Scientist: The starting design is a nanobody against a DUF4440 domain-containing protein from Actinomycetes.

The target sequence is MSGSDLDLAVEHYHQALDAFVMGDAAPQKKMFSTRDDVTLANPLGPPARGRSEVEKTMDRAVSLLREGEPTRFERISAYAGPDLGYIVEIERTRAKVTTIFRLEDEGWKVIHRHADPITSPRPIETVVQT

The starting binder is QVQLVETGGGSVQAGDSLTLSCAASERTFDTYFLGWYRQVPGKEREPVAALYGRSGTTNYADSVEGRFTISRDNAKNTMYLRMSSLKPEDTAVYYCAALTYDSDGNRYLYWGQGTQVTVSS

A model of the two together, with the target as the first chain:
């Protein structure tokens, strides 16, 4: 697996998310680090911490995308350091999502995903600029 | 719109083999995700086998790994599920699915109608 290029890892992560909306959590579990410092923050409830709780959270959350309903990833921001990087995206499930990656021996792995719903009363702009 | 049609279902005995086919009505198998799913009455549809992206990476449910093989023939617009060493617990309606792109990067999910597989002891 080519793990030295964050952009390639993000493509694999998006494929894993495609599998997730198809009811298969296994590719997303493989994108996450196997270390116990991983976290997953869903919109409701406290964050899941540790590999076991993150996997359980994925198993509870996995569901099927409705036929014909689009899903896509809109990149807001990305940063690639030597061994840590992140992306900020809007997912068509109406979520603002930050994903943090760490470079490990097997390549770039997800160590944190924070998904937050986009809610009313005002439309969310893709980027807020000063 | 893409139509997916499963064929090859039927009734067999435990230990038998069966191959399911999923043909697309249009050229669609330039996709990110192809998969087989199954559903037992009263339960949610569950993944069985998946074939990801252009690389052809595969993934299988633990219950079928080593017994089932997913494949595709892009020239025929068809994917397959070869099922060997069938067990009564493999009895279900089997669905094929494809997650496709449009030119803007939107992803669309298409399902087949389902085909029944019944495995008798």
């Amino acid at each position: 697996m080519s793990g030295s290029d964050l952009d390639l890892a993000v493509e694999h992560y998006h494929q894993a998310l495609d599998a997730f909306v198809m009811g298969d959590a296994a590719p997303q579990k493989k994108m996450f680090s196997t270390r116990d410092d991983v976290t997953l923050a869903n919109p409701l409830g406290p964050p899941a911490r540790g590999r076991s709780e993150v996997e359980k959270t994925m198993d509870r959350a996995v569901s099927l995308l409705r036929e014909g309903e689009p899903t896509r990833f809109e990149r807001i921001s990305a940063y690639a350091g030597p061994d840590l990087g992140y992306i900020v995206e809007i997912e068509r499930t109406r979520a603002k999502v930050t994903t943090i990656f760490r470079l490990e021996d097997e390549g770039w792995k997800v160590i944190h995903r924070h998904a937050d719903p986009i809610t009313s009363p005002r439309p969310i702009e893709t980027v807020v600029q000063t | 719109q893409v139509q997916l049609v499963e064929t090859g279902g039927g009734s067999v005995q435990a230990g038998d083999s069966l191959t399911l086919s999923c043909a697309a009505s249009e050229r669609t198998f330039d996709t990110y995700f192809l998969g087989w799913y199954r559903q037992v009455p009263g339960k949610e549809r569950e993944p069985v086998a998946a074939l990801y992206g252009r690389s052809g990476t595969t993934n299988y449910a633990d219950s079928v790994e080593g017994r089932f093989t997913i494949s595709r023939d892009n020239a025929k617009n068809t994917m397959y599920l070869r099922m060997s060493s069938l067990k009564p617990e493999d009895t279900a309606v089997y669905y094929c699915a494809a997650l496709t792109y449009d030119s803007d990067g939107n992803r669309y999910l298409y399902w087949g109608q389902g085909t029944q597989v019944t495995v008798s002891s």

How does it sit?

Colleague: Every structure and effect on binding here comes from computation, not experiment. Numbering runs sequentially along each chain, without an antibody scheme.

The target's helical Met22 is surrounded by binder Phe33 in CDR1, Tyr37 in the framework, and Leu99 and Leu109 in CDR3. Binder Arg107 forms a salt bridge with target Asp18, while the CDR3 backbone hydrogen-bonds to target Gly68 and Thr71. CDR2 reaches the target's loop residue Asp24. This design is our reference until a mutant beats it.

Scientist: Do Y108M and L109F undermine what the reference does well?

Colleague: Yes, they are predicted to undermine it. In CDR3, Tyr108 rests on target Pro70, and Leu109 fits against target Met22 and Leu65. A rigid phenyl ring may fit poorly there, but the mutant has no reliable placement, so its contacts are unknown.

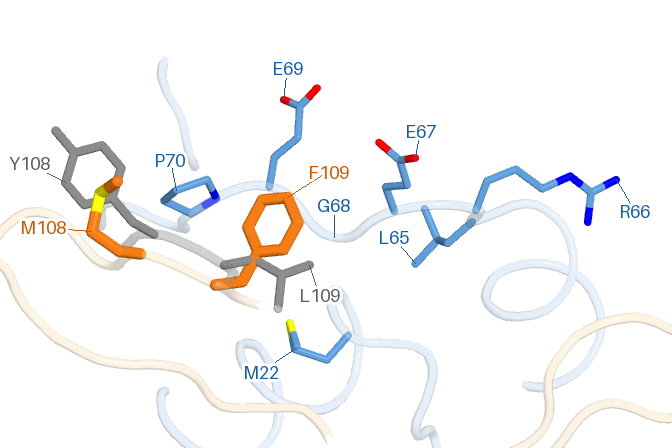
L109F and Y108M near target Met22, Leu65 and Pro70, with old side chains gray, new ones orange and target residues blue. Dashes in these pictures mark polar contacts in a single prediction; the text goes by what most predictions agree on, which may be fewer bonds.

Scientist: If we swap in N59Y and L99K, does the binder hold on differently?

Colleague: Yes, its modelled hold weakens. Binder Asn59 normally hydrogen-bonds to target Asp24, and Leu99 lies against target Asp18 and Met22. The new pose is uncertain, though burying lysine's charge without a well-placed partner could be costly.

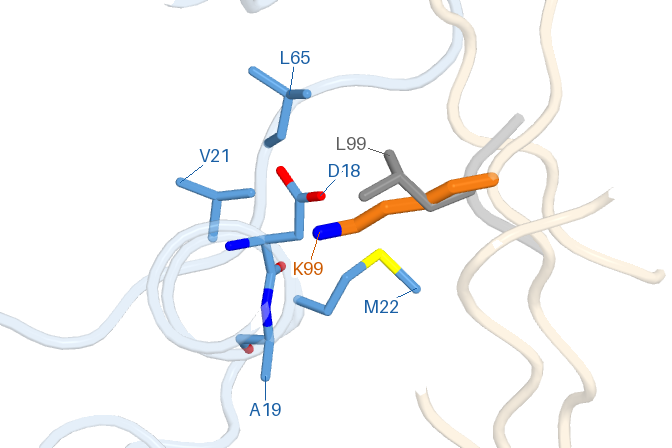
L99K overlaid on the reference pose, near target Asp18 and Met22.

Scientist: How's binding affected by Y52W?

Colleague: Negatively, by prediction. Tyr52 in CDR2 touches target Ala19 and Pro27 and hydrogen-bonds to Asp24. Tryptophan is bulkier and lacks the hydroxyl, and either difference might explain why no clear pose emerges.

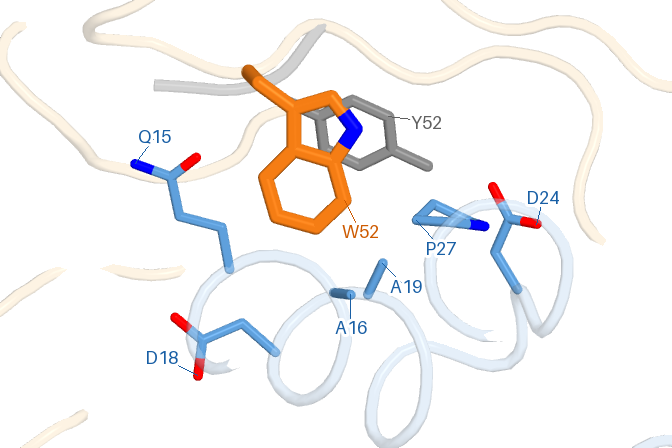
Y52W overlaid on the reference pose, near target Ala19, Asp24 and Pro27.

Scientist: Do F33T, N106Y and L109I undercut the reference?

Colleague: Yes, predicted binding falls. Binder Phe33 covers target Ala19 and Met22, while Asn106 only grazes target Pro70 through Arg72. Threonine offers less surface and isoleucine branches closer to the backbone, possibly disturbing the fit around Met22. With the placement unresolved, no single edit takes the blame.

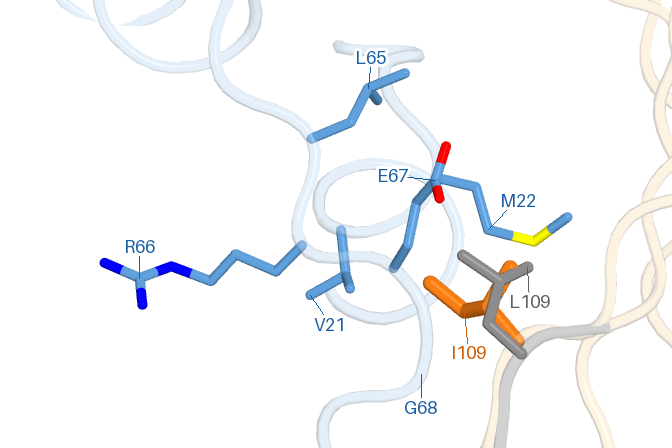
L109I beside target Met22, Leu65 and Gly68.

Scientist: With L99I and Y108H, does the grip change?

Colleague: Yes, it is expected to loosen. Isoleucine reshapes the binder's contact with target Asp18 and Met22, and histidine offers target Pro70 a smaller, more polar ring. Poorer packing is plausible, but there is no dependable pose to confirm it.

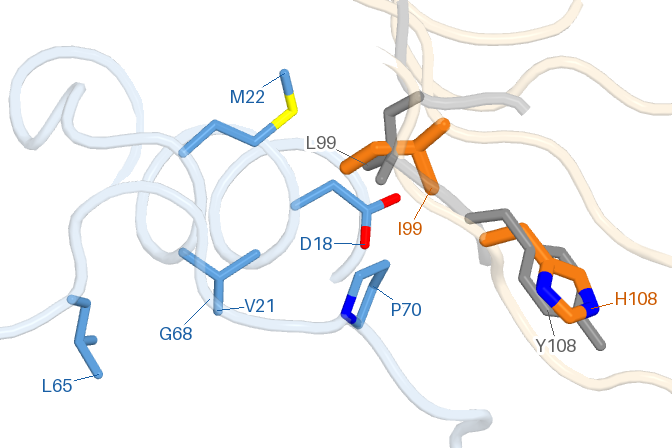
L99I and Y108H near target Asp18, Met22 and Pro70.

Scientist: What do F33V and R107L do to binding?

Colleague: They weaken it in the model. Binder Arg107 lies along target Thr71 and Phe73 while pairing with Asp18. Leucine cannot supply that charge, and valine shrinks the binder surface facing Met22. Either could contribute to the uncertain docking.

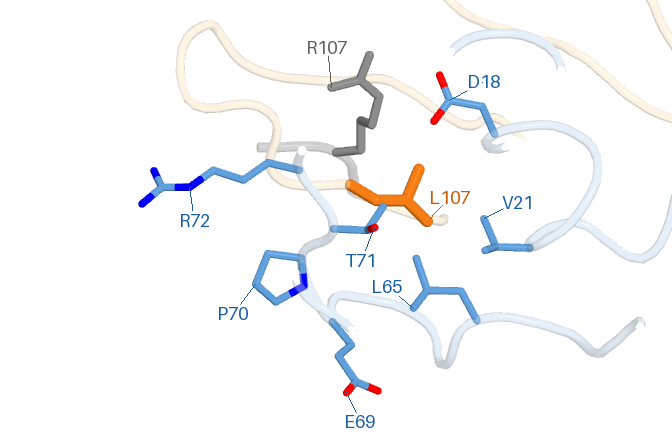
R107L overlaid on the reference pose, near target Asp18 and Thr71.

Scientist: Do R107Y and Y108M compromise the interface?

Colleague: Yes, the prediction is worse. Tyrosine cannot reproduce the salt bridge to target Asp18, and methionine removes the ring against target Pro70. Both losses may matter, although the new contacts cannot be assigned.

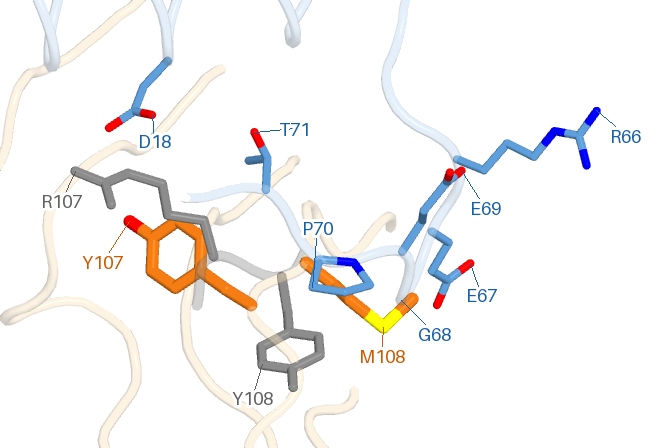
R107Y and Y108M overlaid on the reference pose, near target Asp18 and Pro70.

Scientist: Does the binder hold differently with L99N, N106F and L109S?

Colleague: Yes, it is predicted to lose hold. Both binder leucines against target Met22 become polar, which probably suits a methionine poorly. The phenylalanine at the interface's edge does not rescue the combination, and the pose remains unsettled.

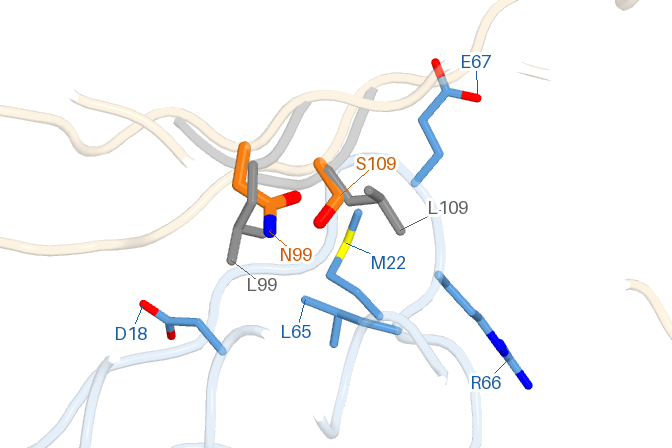
L109S and L99N overlaid on the reference pose, near target Asp18, Met22 and Leu65.

Scientist: How's binding affected by L109T and Y110L?

Colleague: Negatively, as computed. Binder Tyr110 only brushes target Glu67, so reduced hydrophobic contact from position 109 to target Met22 and Leu65 is a tempting explanation. Without a trustworthy pose or separate edits, that remains a guess.

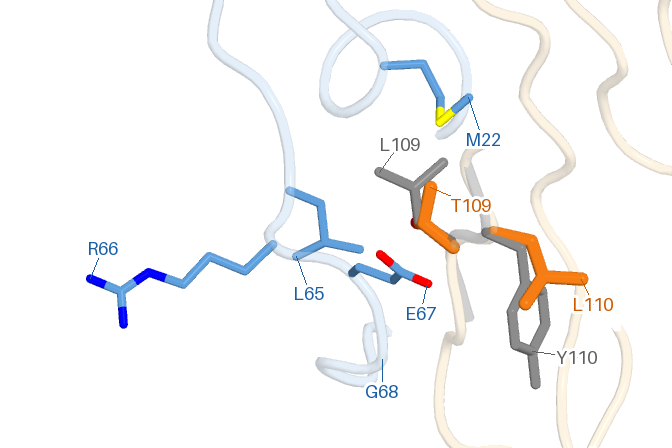
L109T and Y110L overlaid on the reference pose, near target Met22, Leu65 and Glu67.

Scientist: Do G105W, N106F and R107A undermine the reference?

Colleague: Yes, they lower its expected binding. Binder Gly105 and Asn106 skim the target strand at Thr71 and Arg72. Large rings might crowd that spot, while alanine gives up the charge pairing with target Asp18. No convincing arrangement emerges.

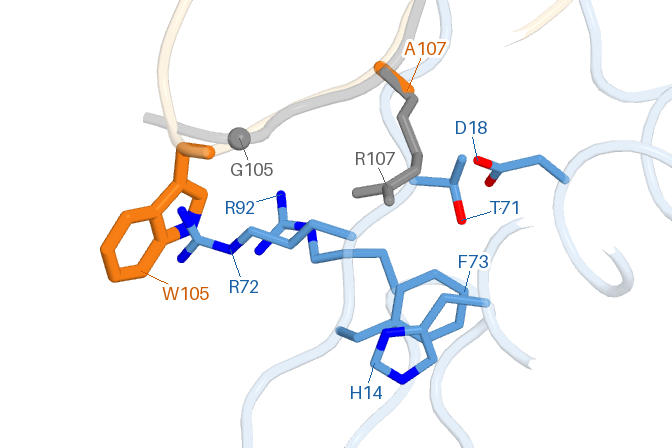
G105W and R107A overlaid on the reference pose, near target Asp18, Arg72 and Phe73.

Scientist: If we swap in Y108D alone, does the hold change?

Colleague: Yes, the predicted hold slips. Aromatic rings stack well on proline, and this edit removes the one against target Pro70. It also brings negative charge near target Glu69. The pose is unclear, so both explanations are inferences. The starting design remains the reference.

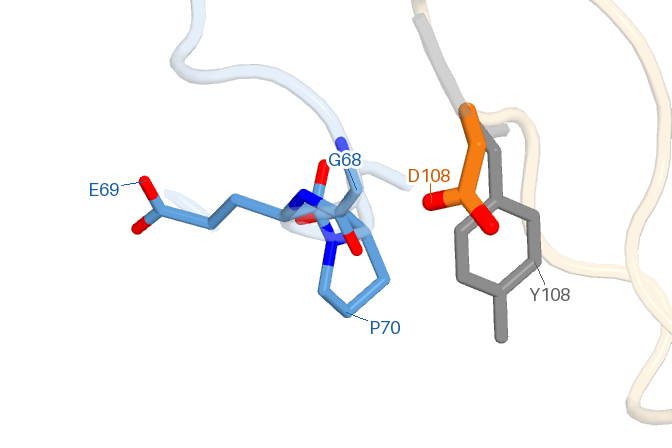
Y108D overlaid on the reference pose, near target Gly68, Glu69 and Pro70.

Scientist: How's binding affected by L109P?

Colleague: Positively, by prediction, and this becomes the reference. Binder Pro109 keeps leucine's contact with target Met22 but leaves Leu65 and nestles against Gly68, Glu69 and Pro70. Proline has no backbone NH, and the hydrogen bond to Gly68 disappears.

The binder also shifts. Its Tyr52 and Asn59 lose their hydrogen bonds to target Asp24, Tyr52 reaches target Gln15, and its Trp111 trades target Leu64 for Met22. Proline may stiffen CDR3 in a shape that fits the target loop.

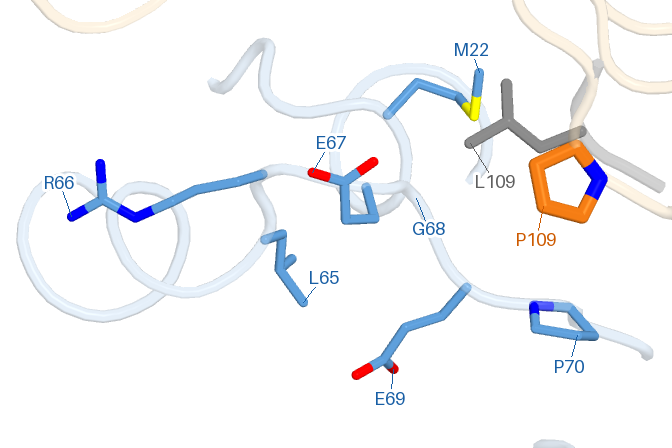
L109P beside target Met22 and Gly68 through Pro70.

Scientist: Do Y32V, S55T and L99R undermine that arrangement?

Colleague: No, they are predicted to build on it, and all carry forward. Binder Arg99 keeps leucine's packing against target Asp18 and Met22, adding a salt bridge to Asp18 and hydrogen bonds to Thr71 and the Glu69 backbone. Its long stem and charged tip seem suited to this mixed surface.

In CDR1, Val32 rests against target Asp18, which tyrosine only grazed. In CDR2, Thr55 brushes target Glu11 as well as Gln15. The edits' contributions cannot be separated.

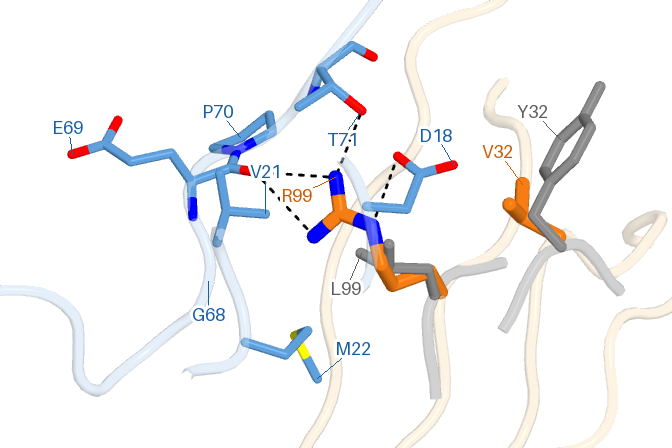
L99R and Y32V near target Asp18, Met22, Glu69 and Thr71.

Scientist: With F33R and Y101K, does the binder hold on differently?

Colleague: Yes, it holds better in the model, giving a new reference. Binder position 33 exchanges contact with target Met22 for packing against Asp18 and Ala19 and a salt bridge to Asp24. Binder Arg54 also pairs with target Glu11, while Val32 leaves Asp18. Binder position 101 makes no lasting contact before or after. Added positive charge may suit this acidic face.

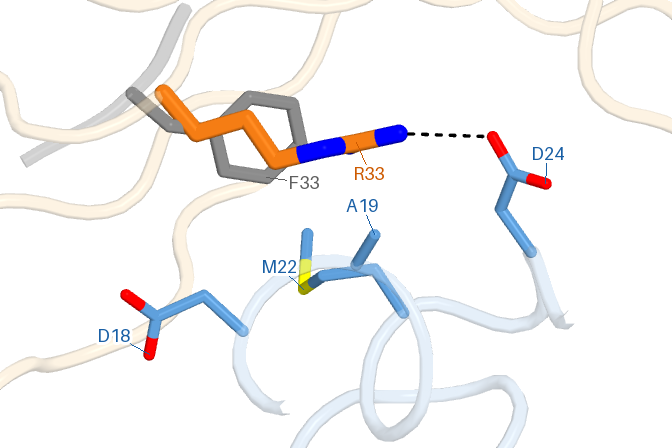
F33R among target Asp18, Ala19, Met22 and Asp24.

Scientist: How's binding affected by R33Y and R99L?

Colleague: It isn't, really, by prediction, so the reference stays. Both arginines' polar links vanish, but binder Tyr33 covers target Ala19 and Met22, Leu99 still meets target Asp18 and Met22, and binder Pro109 gains packing against target Glu69 and Pro70. Nonpolar contact apparently compensates.

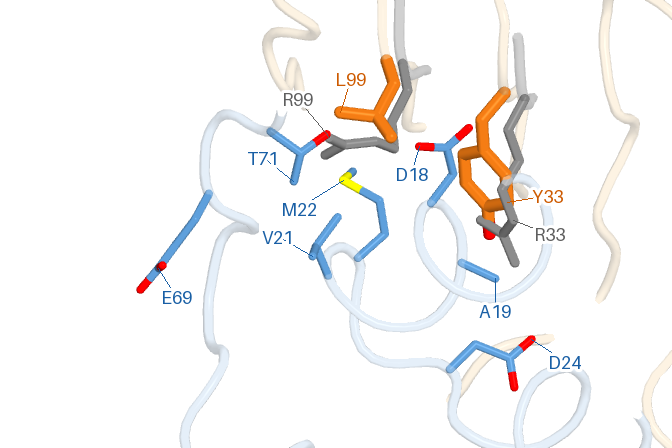
R99L and R33Y near target Asp18, Met22 and Asp24.

Scientist: Do R33D, Y52I and R54E undercut the reference?

Colleague: Yes, predicted binding drops sharply. Binder Arg33 and Arg54 pair with target Asp24 and Glu11, so reversing their charges probably creates repulsion. The binder also loses its ring against target Gln15, and cannot be placed with confidence.

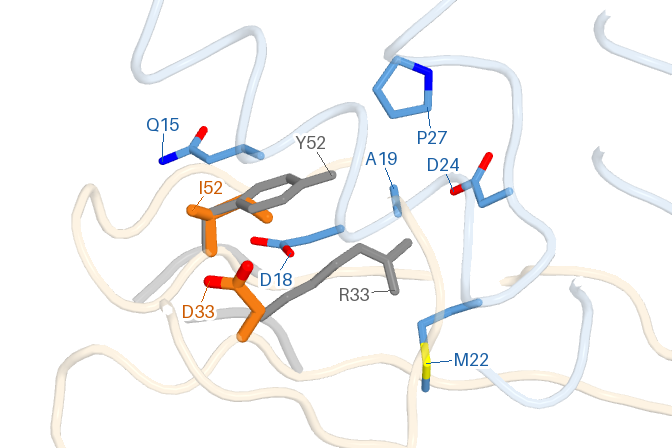
R33D and Y52I overlaid on the reference pose, near target Gln15, Asp18 and Asp24.

Scientist: If we swap in R54I, A98G and R107Y, does the grip change?

Colleague: Yes, it is expected to be far weaker. The replacements cannot form the arginines' salt bridges to target Glu11 and Asp18. Binder Ala98 hardly reaches target Met22, but glycine could loosen the base of CDR3. No reliable pose distinguishes these possibilities.

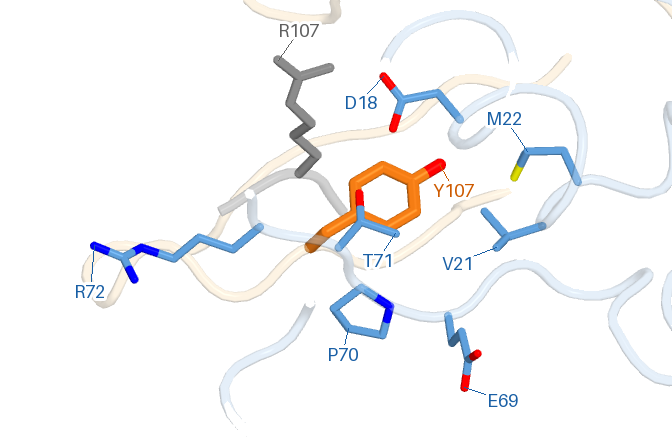
R107Y overlaid on the reference pose, near target Asp18 and Thr71.

Scientist: How's binding affected by R33Q and T100V?

Colleague: Positively, as computed, and both edits are kept. Binder Gln33 gives up the salt bridge to target Asp24 and only skims Asp18, Ala19 and Met22. Position 100 in CDR3 has no persistent contact either way. Binder Arg54 also leaves target Glu11, and binder Tyr37 loses its hydrogen bond to the Met22 backbone. These contacts don't explain the gain.

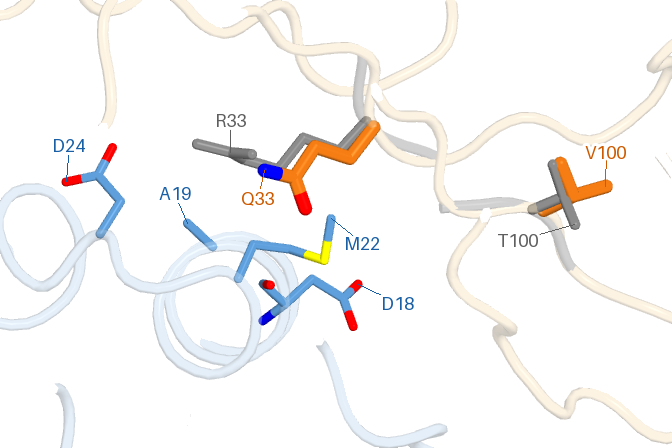
R33Q and T100V with target Asp18, Ala19, Met22 and Asp24.

Scientist: Which design comes out best overall?

Colleague: That last mutant, with a confidently modelled interface and far better predicted binding than the start. It carries Y32V, F33Q, S55T, L99R, T100V, Y101K and L109P.

Its sequence is QVQLVETGGGSVQAGDSLTLSCAASERTFDTVQLGWYRQVPGKEREPVAALYGRTGTTNYADSVEGRFTISRDNAKNTMYLRMSSLKPEDTAVYYCAARVKDSDGNRYPYWGQGTQVTVSS

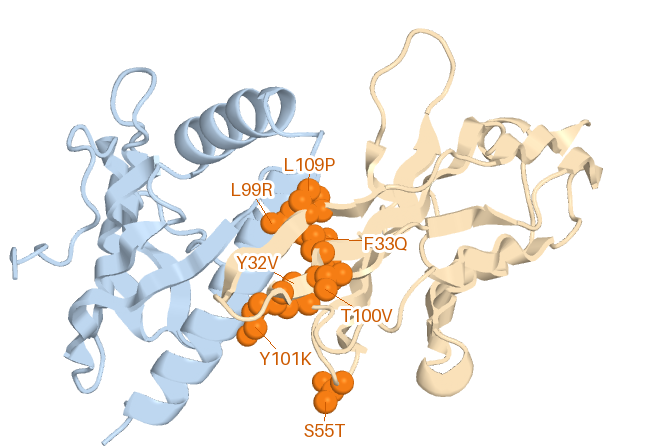
The final complex, with the target pale blue, the binder pale orange and side chains that differ from the start as orange spheres.

Scientist: So what does this target want from a binder?

Colleague: The predictions favor nonpolar cover for target Met22, supplied by binder Tyr37, Pro109 and Trp111. Proline at 109 is the only edit that improves the prediction as a lone change. They also favor keeping the binder's tyrosines at 108, against target Pro70, and at 52, beside the target helix.

Target Asp18 pairs with binder Arg107 and Arg99. Every mutant replacing Arg107 fares worse, though always alongside other edits, and its backbone also bonds to target Thr71. Leucine at 99 does about as well as arginine when accompanied by Tyr33, and position 33 needs no salt bridge. In the framework, binder Glu44 and Arg45 complement target Arg66 and Glu67.

The predictions argue against acidic side chains facing the target's acidic patches and against small polar replacements for the CDR3 residues covering Met22, though that evidence comes mostly from combined edits with uncertain poses.